A phenylalanine on a helix, with an aspartate beside it, marks the site where a nanobody meets its target, an XRE family transcriptional regulator from Eubacteriales.

Target sequence: MSLEKNIARFIKNRGIQLTVISRATGIPYMALYDTFFNEKKERQIRGKELIAVSDFLGINPKEFTDNSDGEGTREK

Starting nanobody: DVQLVESGGGLVQPGGSLRLSCAASGRSIRTDLVGWFRQAPGKAREFVVAIQGNYPINDAVSLEGRFTISRDNAKNTVYLQINSLRPEDTAVYYCASGRIVNPDTLYRPSAFDYWGQGTLVTVSS

Computed backbone of the complex, before any changes:
């Protein structure tokens, strides 16, 4: 929950479109949408998906589990 | 907020290879879209290749697989390997970084906020 929300915030703040992530990683668009932006489903990201998305974004997912907002402490 | 410095250019013979480097300082470019452009004399600056994370983003100038982008995050550096060099590859090569990854604009200079000063690659005829 917190992990997916923090990554979604990073994606949104950078203007990164899910279609680009989907094309690069092979993850279906709706899986990404349900994981990051569908507040009714709040789909949990799967391990292989987390690896691929993190690899695409260039992030360390461990930094996005921090309750003090990993995006705010990651880099400026 | 980031400074980019290209290096590795020089004079080479046709069929040769070069590895260009783009060293970043001021902050990590790990999460940036990093691209290589080139500009031949009297020509517009053209997109060569980009990388987001560990995923190369190629298009328009695929150049028959002769151009390979990679990164070394420990050195905050992105590389461009150019193989099978041809006289038409003669250009100033620029490294650029940006944060917006939009499929409609990612090959355009306007998608990139920071630019290096360039490194000259000359392929003898």
């Amino acid at each position: 929950m917190s992990l997916e929300k923090n990554i979604a915030r990073f994606i949104k703040n950078r203007g990164i479109q899910l279609t680009v992530i989907s094309r690069a990683t092979g993850i279906p668009y709706m899986a990404l949408y349900d994981t990051f932006f569908n507040e009714k489903k709040e789909r949990q990201i799967r391990g292989k998906e987390l690896i691929a998305v993190s690899d695409f974004l260039g992030i360390n997912p461990k930094e996005f589990t921090d309750n003090s907002d990993g995006e705010g402490t990651r880099e400026k | 907020d980031v400074q980019l410095v290209e290096s590795g250019g020089g004079l080479v013979q046709p069929g040769g290879s070069l590895r260009l480097s783009c060293a970043a300082s001021g902050r990590s470019i790990r999460t940036d879209l990093v691209g290589w452009f080139r500009q031949a004399p009297g020509k517009a600056r053209e997109f060569v290749v980009a990388i987001q994370g560990n995923y190369p983003i190629n298009d328009a100038v695929s150049l028959e697989g002769r151009f390979t982008i990679s990164r070394d995050n420990a050195k905050n550096t992105v590389y461009l390997q150019i193989n099978s060099l041809r006289p038409e590859d003669t250009a100033v090569y620029y490294c650029a970084s940006g944060r917006i990854v939009n499929p409609d604009t990612l090959y355009r200079p306007s998608a990139f906020d920071y630019w290096g000063q360039g490194t000259l690659v000359t392929v003898s005829s």

All structures and binding effects here come from computer models, not measurements. Each step mutates the parent sequence, the best binder so far. Numbering runs sequentially along each chain rather than by an antibody scheme.

Binder Asn102, in CDR3, only grazes target Gln17. Is the effect of Asn102Ser on affinity positive, negative, or null?

Prediction: Negative. The variant has no reliable modelled pose, and the parent sequence stands. So faint a contact does not explain the loss.

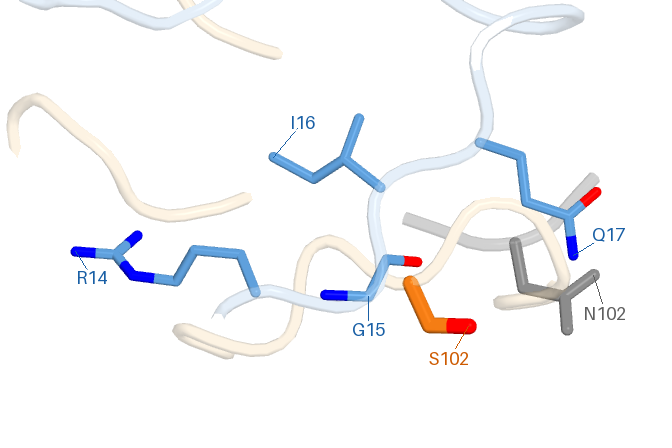
Asn102Ser laid onto the earlier pose, with the old side chain gray, the new one orange, and target Arg14, Gly15, Ile16 and Gln17 blue. The close-ups each come from a single predicted structure, whose polar contacts are dashed; the discussion ignores those that don't recur across predictions.

Binder Tyr55, in CDR2, rests against target Ala24, Thr25, Asp55 and Phe56. In which direction does Tyr55Leu push binding?

Prediction: Downward. The binder cannot be placed with confidence, and tyrosine stays. Leucine probably cannot cover this patch as a flat ring does.

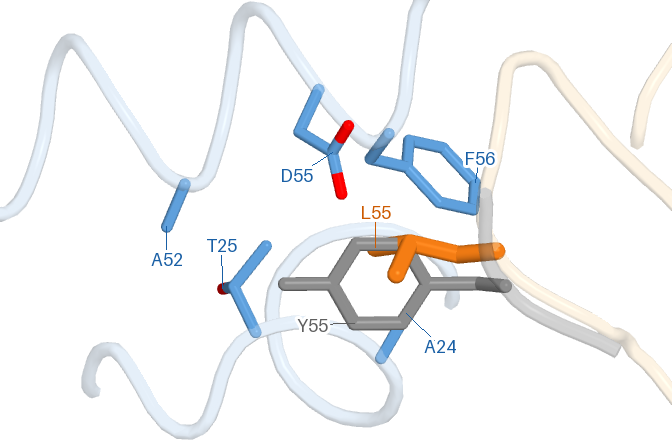
Tyr55Leu beside target Ala24, Thr25, Asp55 and Phe56.

In CDR2, Gly53 and Asn54 form backbone-to-backbone hydrogen bonds with target Phe56 and Asp55, respectively. Were the binder to carry Gly53Ala and Asn54Ala, how would it fare?

Prediction: Likely worse than the parent sequence. No dependable pose emerges, and both mutations are dropped. The backbone pairing may be disturbed, though neither can be blamed alone.

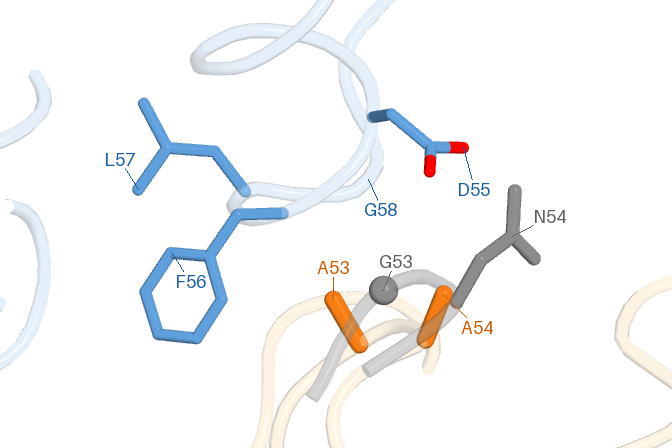
Gly53Ala and Asn54Ala with target Asp55 through Gly58.

Binder Gln52, in CDR2, lies against target Phe56 and hydrogen-bonds to the target backbone at Phe56 and Leu57. Does Gln52Leu tighten or loosen the complex?

Prediction: It loosens the complex and leaves its geometry uncertain, plausibly because leucine's side chain cannot form hydrogen bonds. Glutamine stays.

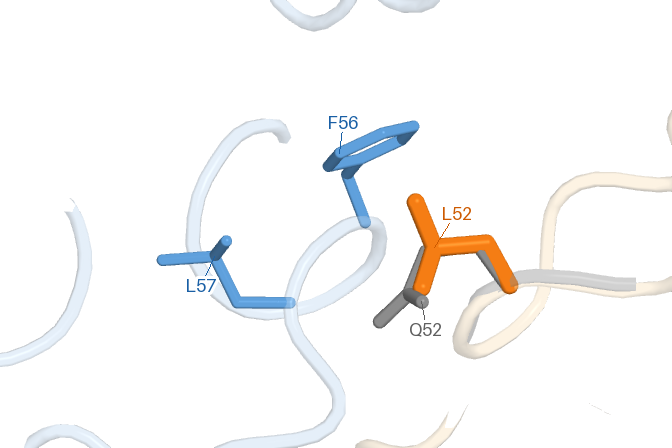
Gln52Leu laid onto the earlier pose, near target Phe56 and Leu57.

Thr31, in CDR1, touches target Phe10 and Gly58 and hydrogen-bonds to target Arg14, while Ile100, in CDR3, brushes target Arg14 and Gly15. What is the combined effect of Thr31Ser and Ile100Arg on affinity?

Prediction: Positive, and both enter the parent sequence. Ser31 trades threonine's contacts for a hydrogen bond to the backbone of target Gly58, against which binder Arg30 stops packing. Arg100 only skims target Arg14. The new bond may help, but the two contributions cannot be separated.

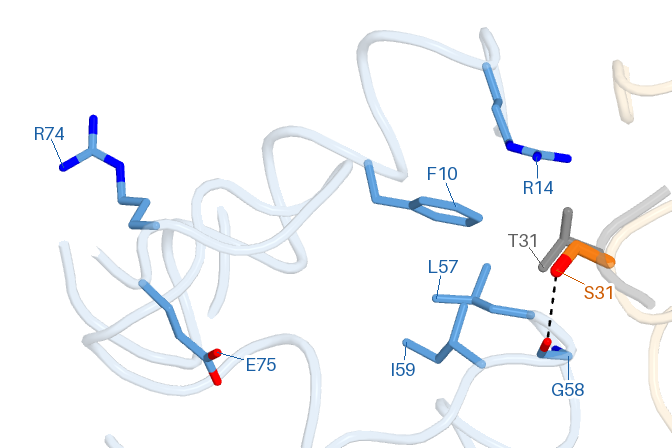
Thr31Ser among target Phe10, Arg14 and Gly58.

Binder Tyr55 still covers target Ala24, Thr25, Asp55 and Phe56. Which way does Tyr55His move binding?

Prediction: Nowhere much, so tyrosine stays. Histidine holds only target Ala24 and Phe56, while binder Asn54 gains packing against target Asp55, and binder Arg99 against target Arg14. Given leucine's result, a flat aromatic ring seems to be what counts.

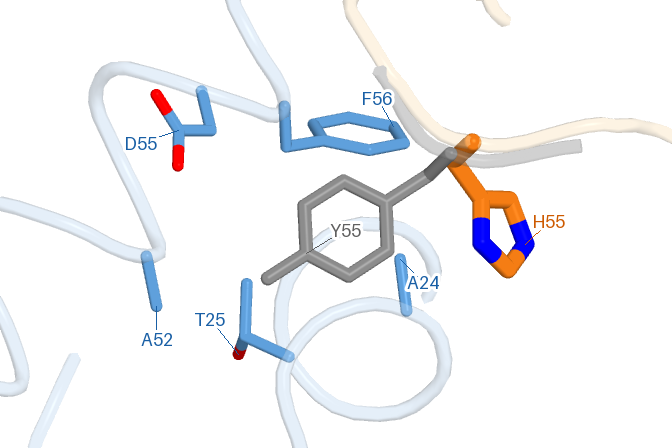
Tyr55His beside target Ala24, Thr25, Asp55 and Phe56.

Binder Gly53 pairs its backbone with that of target Phe56. How would a binder carrying Gly53Val fare?

Prediction: Likely far worse than the parent sequence, which is kept. No convincing pose is found. A branched side chain may crowd the closely paired backbones.

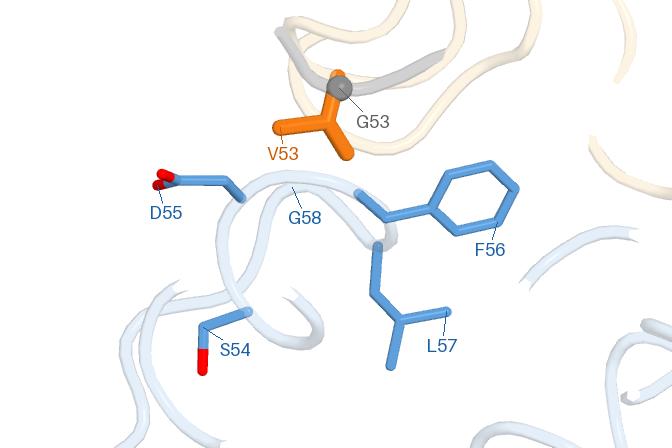
Gly53Val laid onto the earlier pose, near target Ser54 through Gly58.

At that same backbone contact with target Phe56, does Gly53Ile tighten or loosen the complex?

Prediction: It loosens the complex greatly, again without a trustworthy pose, and glycine stays. Every variant with a side chain here loses ground, suggesting a need for glycine's small size or backbone flexibility.

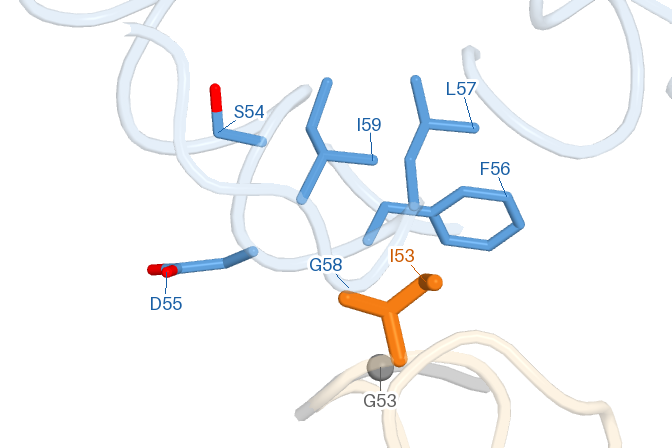
Gly53Ile laid onto the earlier pose, near target Ser54 through Ile59.

Binder Asn102 still just reaches target Gln17. In the current parent sequence, is the effect of Asn102Ser positive, negative, or null?

Prediction: Positive, and it is carried forward. Ser102 lightly touches target Gln17 and Val20, and binder Asp32 gains a salt bridge to target Arg14. The same mutation hurts before Ser31 and Arg100 arrive, so its effect appears to depend on them and may be indirect.

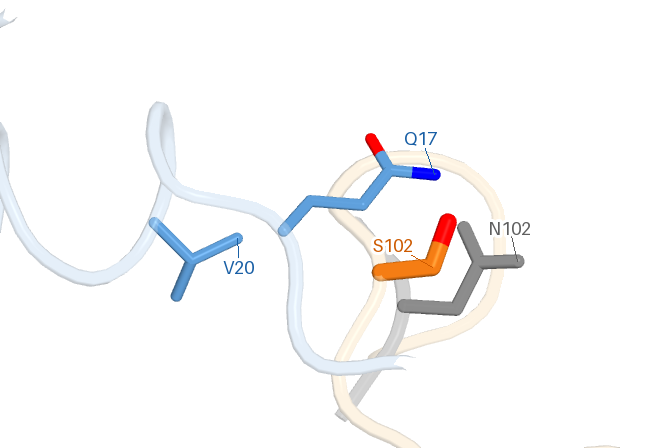
Asn102Ser with target Gln17 and Val20.

Pro103, in CDR3, sits against target Gln17 and Val20. In which direction does Pro103Asp push binding?

Prediction: Upward, and it joins the parent sequence. Asp103 forms a salt bridge with target Arg23, a hydrogen bond to target Thr19 and a backbone hydrogen bond to target Gln17. Binder Val101 also gains a backbone pairing with target Gly15. The carboxylate probably suits these polar and positive neighbours, and removing proline frees a backbone NH.

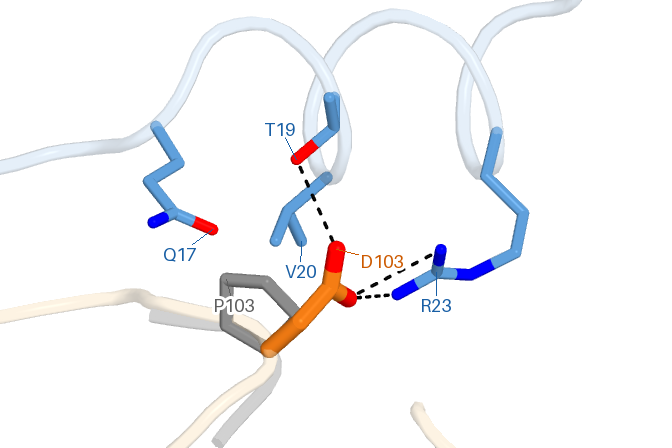
Pro103Asp with target Gln17, Thr19, Val20 and Arg23.

Asp32, in CDR1, forms a salt bridge with target Arg14. Were the binder to carry Asp32Gly, how would it fare?

Prediction: Likely far worse than the parent sequence, with no well-defined pose. Aspartate stays. Glycine removes the arginine's charge partner and may also make the loop too flexible.

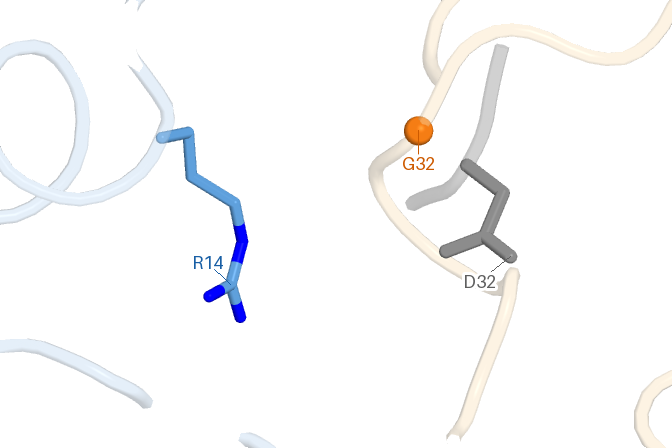
Asp32Gly opposite target Arg14.

Binder Asn54 now leans on target Asp55 and hydrogen-bonds to it through both backbone and side chain. Does Asn54His tighten or loosen the complex?

Prediction: It loosens the complex and is set aside. Histidine scarcely meets target Asp55, and binder Arg30 and Gln52 lose hydrogen bonds to the target backbone at Gly58 and Leu57, respectively. The bulkier ring may shift the neighbouring contacts.

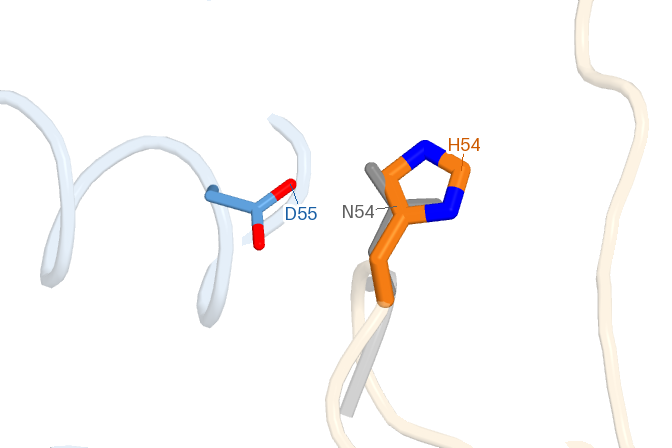
Asn54His beside target Asp55.

Leu106, in CDR3, has no consistent contact with the target. Is the effect of Leu106Met on affinity positive, negative, or null?

Prediction: Positive, and it is adopted. Met106 settles against target Val20, so its longer, unbranched chain probably reaches a hydrophobic surface that leucine misses.

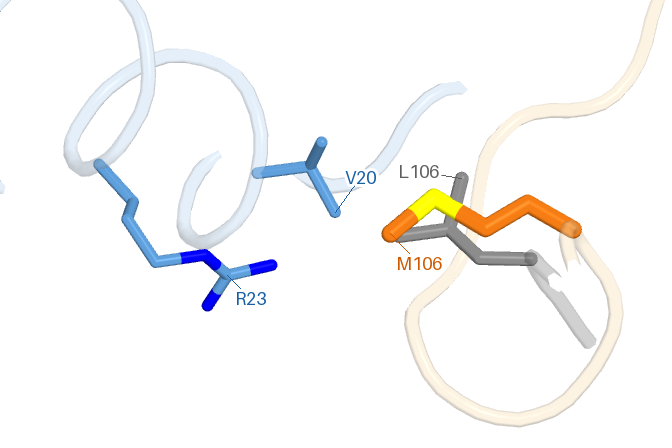
Leu106Met with target Val20 and Arg23.

With Met106 in place, binder Asn54 holds target Asp55 only backbone to backbone. Which way does Asn54His push binding now?

Prediction: Nowhere; it stays about level, and asparagine is retained. Histidine grazes target Asp55, binder Tyr55 loses its packing on target Thr25 and Asp55, and binder Met106 leaves target Val20. Asparagine may have less to lose here, but the contacts do not explain why those other losses are tolerated.

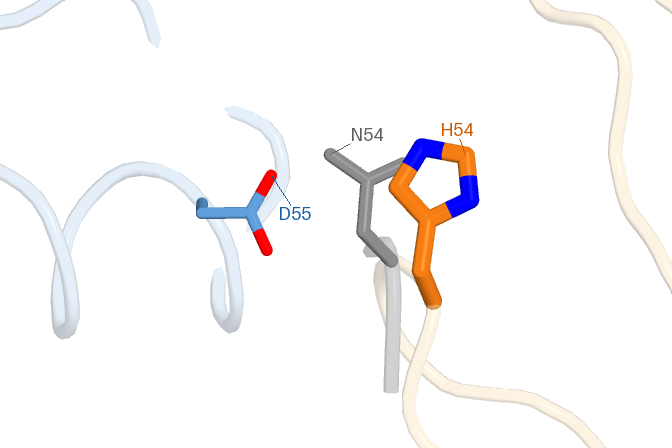
Asn54His near target Asp55.

Ala111, in CDR3, makes no lasting contact with the target. How would a binder with Ala111Gly fare?

Prediction: Likely better than the parent sequence, which it replaces. Gly111 has no steady contact either, so the interface offers no explanation, though a change in loop shape is possible.

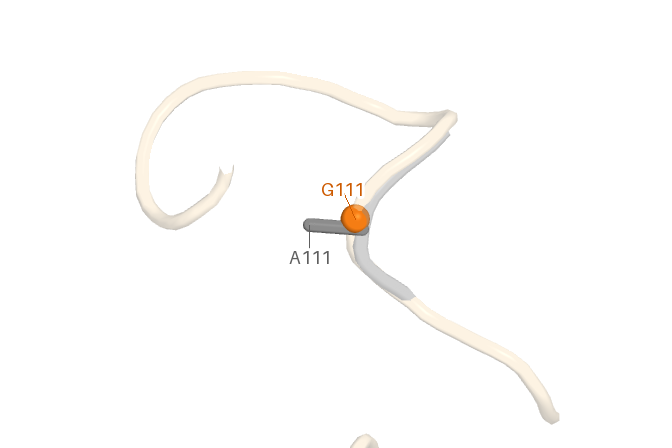
Ala111Gly, with no target residue close enough to draw.

Binder Ser31 hydrogen-bonds through its backbone to target Arg14 and through its side chain to the backbone of target Gly58. Does Ser31Gly tighten or loosen the complex?

Prediction: It loosens the complex, so serine stays. Gly31 keeps the bond to target Arg14 but not the one to target Gly58, although binder Arg30 packs there again. Binder Asp32 also loses its salt bridge, suggesting that the hydroxyl helps position CDR1.

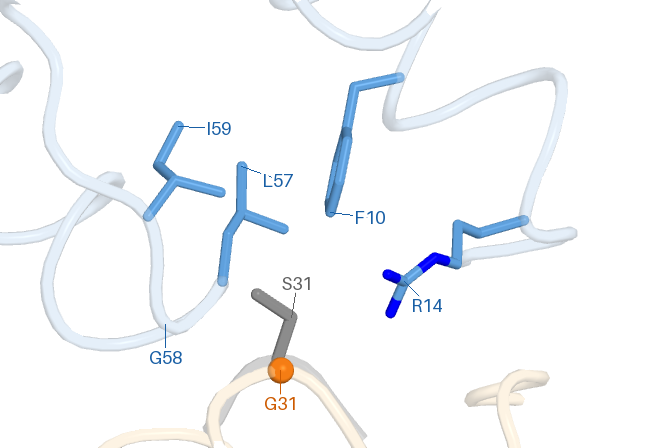
Ser31Gly among target Phe10, Arg14 and Gly58.

The best design carries Thr31Ser, Ile100Arg, Asn102Ser, Pro103Asp, Leu106Met and Ala111Gly. It is predicted to bind far better than the starting nanobody, and its interface is modelled with confidence.

Final sequence: DVQLVESGGGLVQPGGSLRLSCAASGRSIRSDLVGWFRQAPGKAREFVVAIQGNYPINDAVSLEGRFTISRDNAKNTVYLQINSLRPEDTAVYYCASGRRVSDDTMYRPSGFDYWGQGTLVTVSS

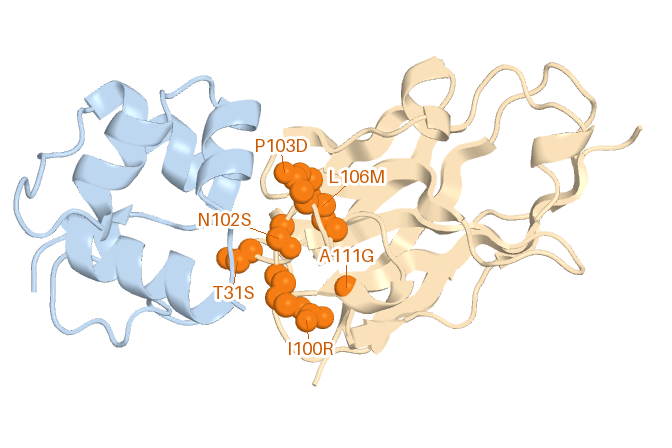
The whole final complex, with the target pale blue, the binder pale orange and side chains that differ from the start as orange spheres.

What does this target want from a binder?

The predictions favor a CDR2 that follows the target backbone from Asp55 to Leu57, with a hydrogen-bonding glutamine at 52, glycine at 53, preferably asparagine at 54, and an aromatic ring at 55. In CDR1, they favor a small hydroxyl side chain at 31 facing target Gly58 and an acid at 32 facing target Arg14.

In CDR3, they favor an acid at 103 for target Arg23 and a long, flexible hydrophobic side chain at 106 for target Val20, which binder Val101 also covers. Glycine at 111 helps for unclear reasons, serine at 102 helps only in context, and binder Arg100 is never tested alone.

The predictions argue against adding a side chain at binder position 53, placing leucine at 52 or 55, or trimming 31 or 32 to glycine.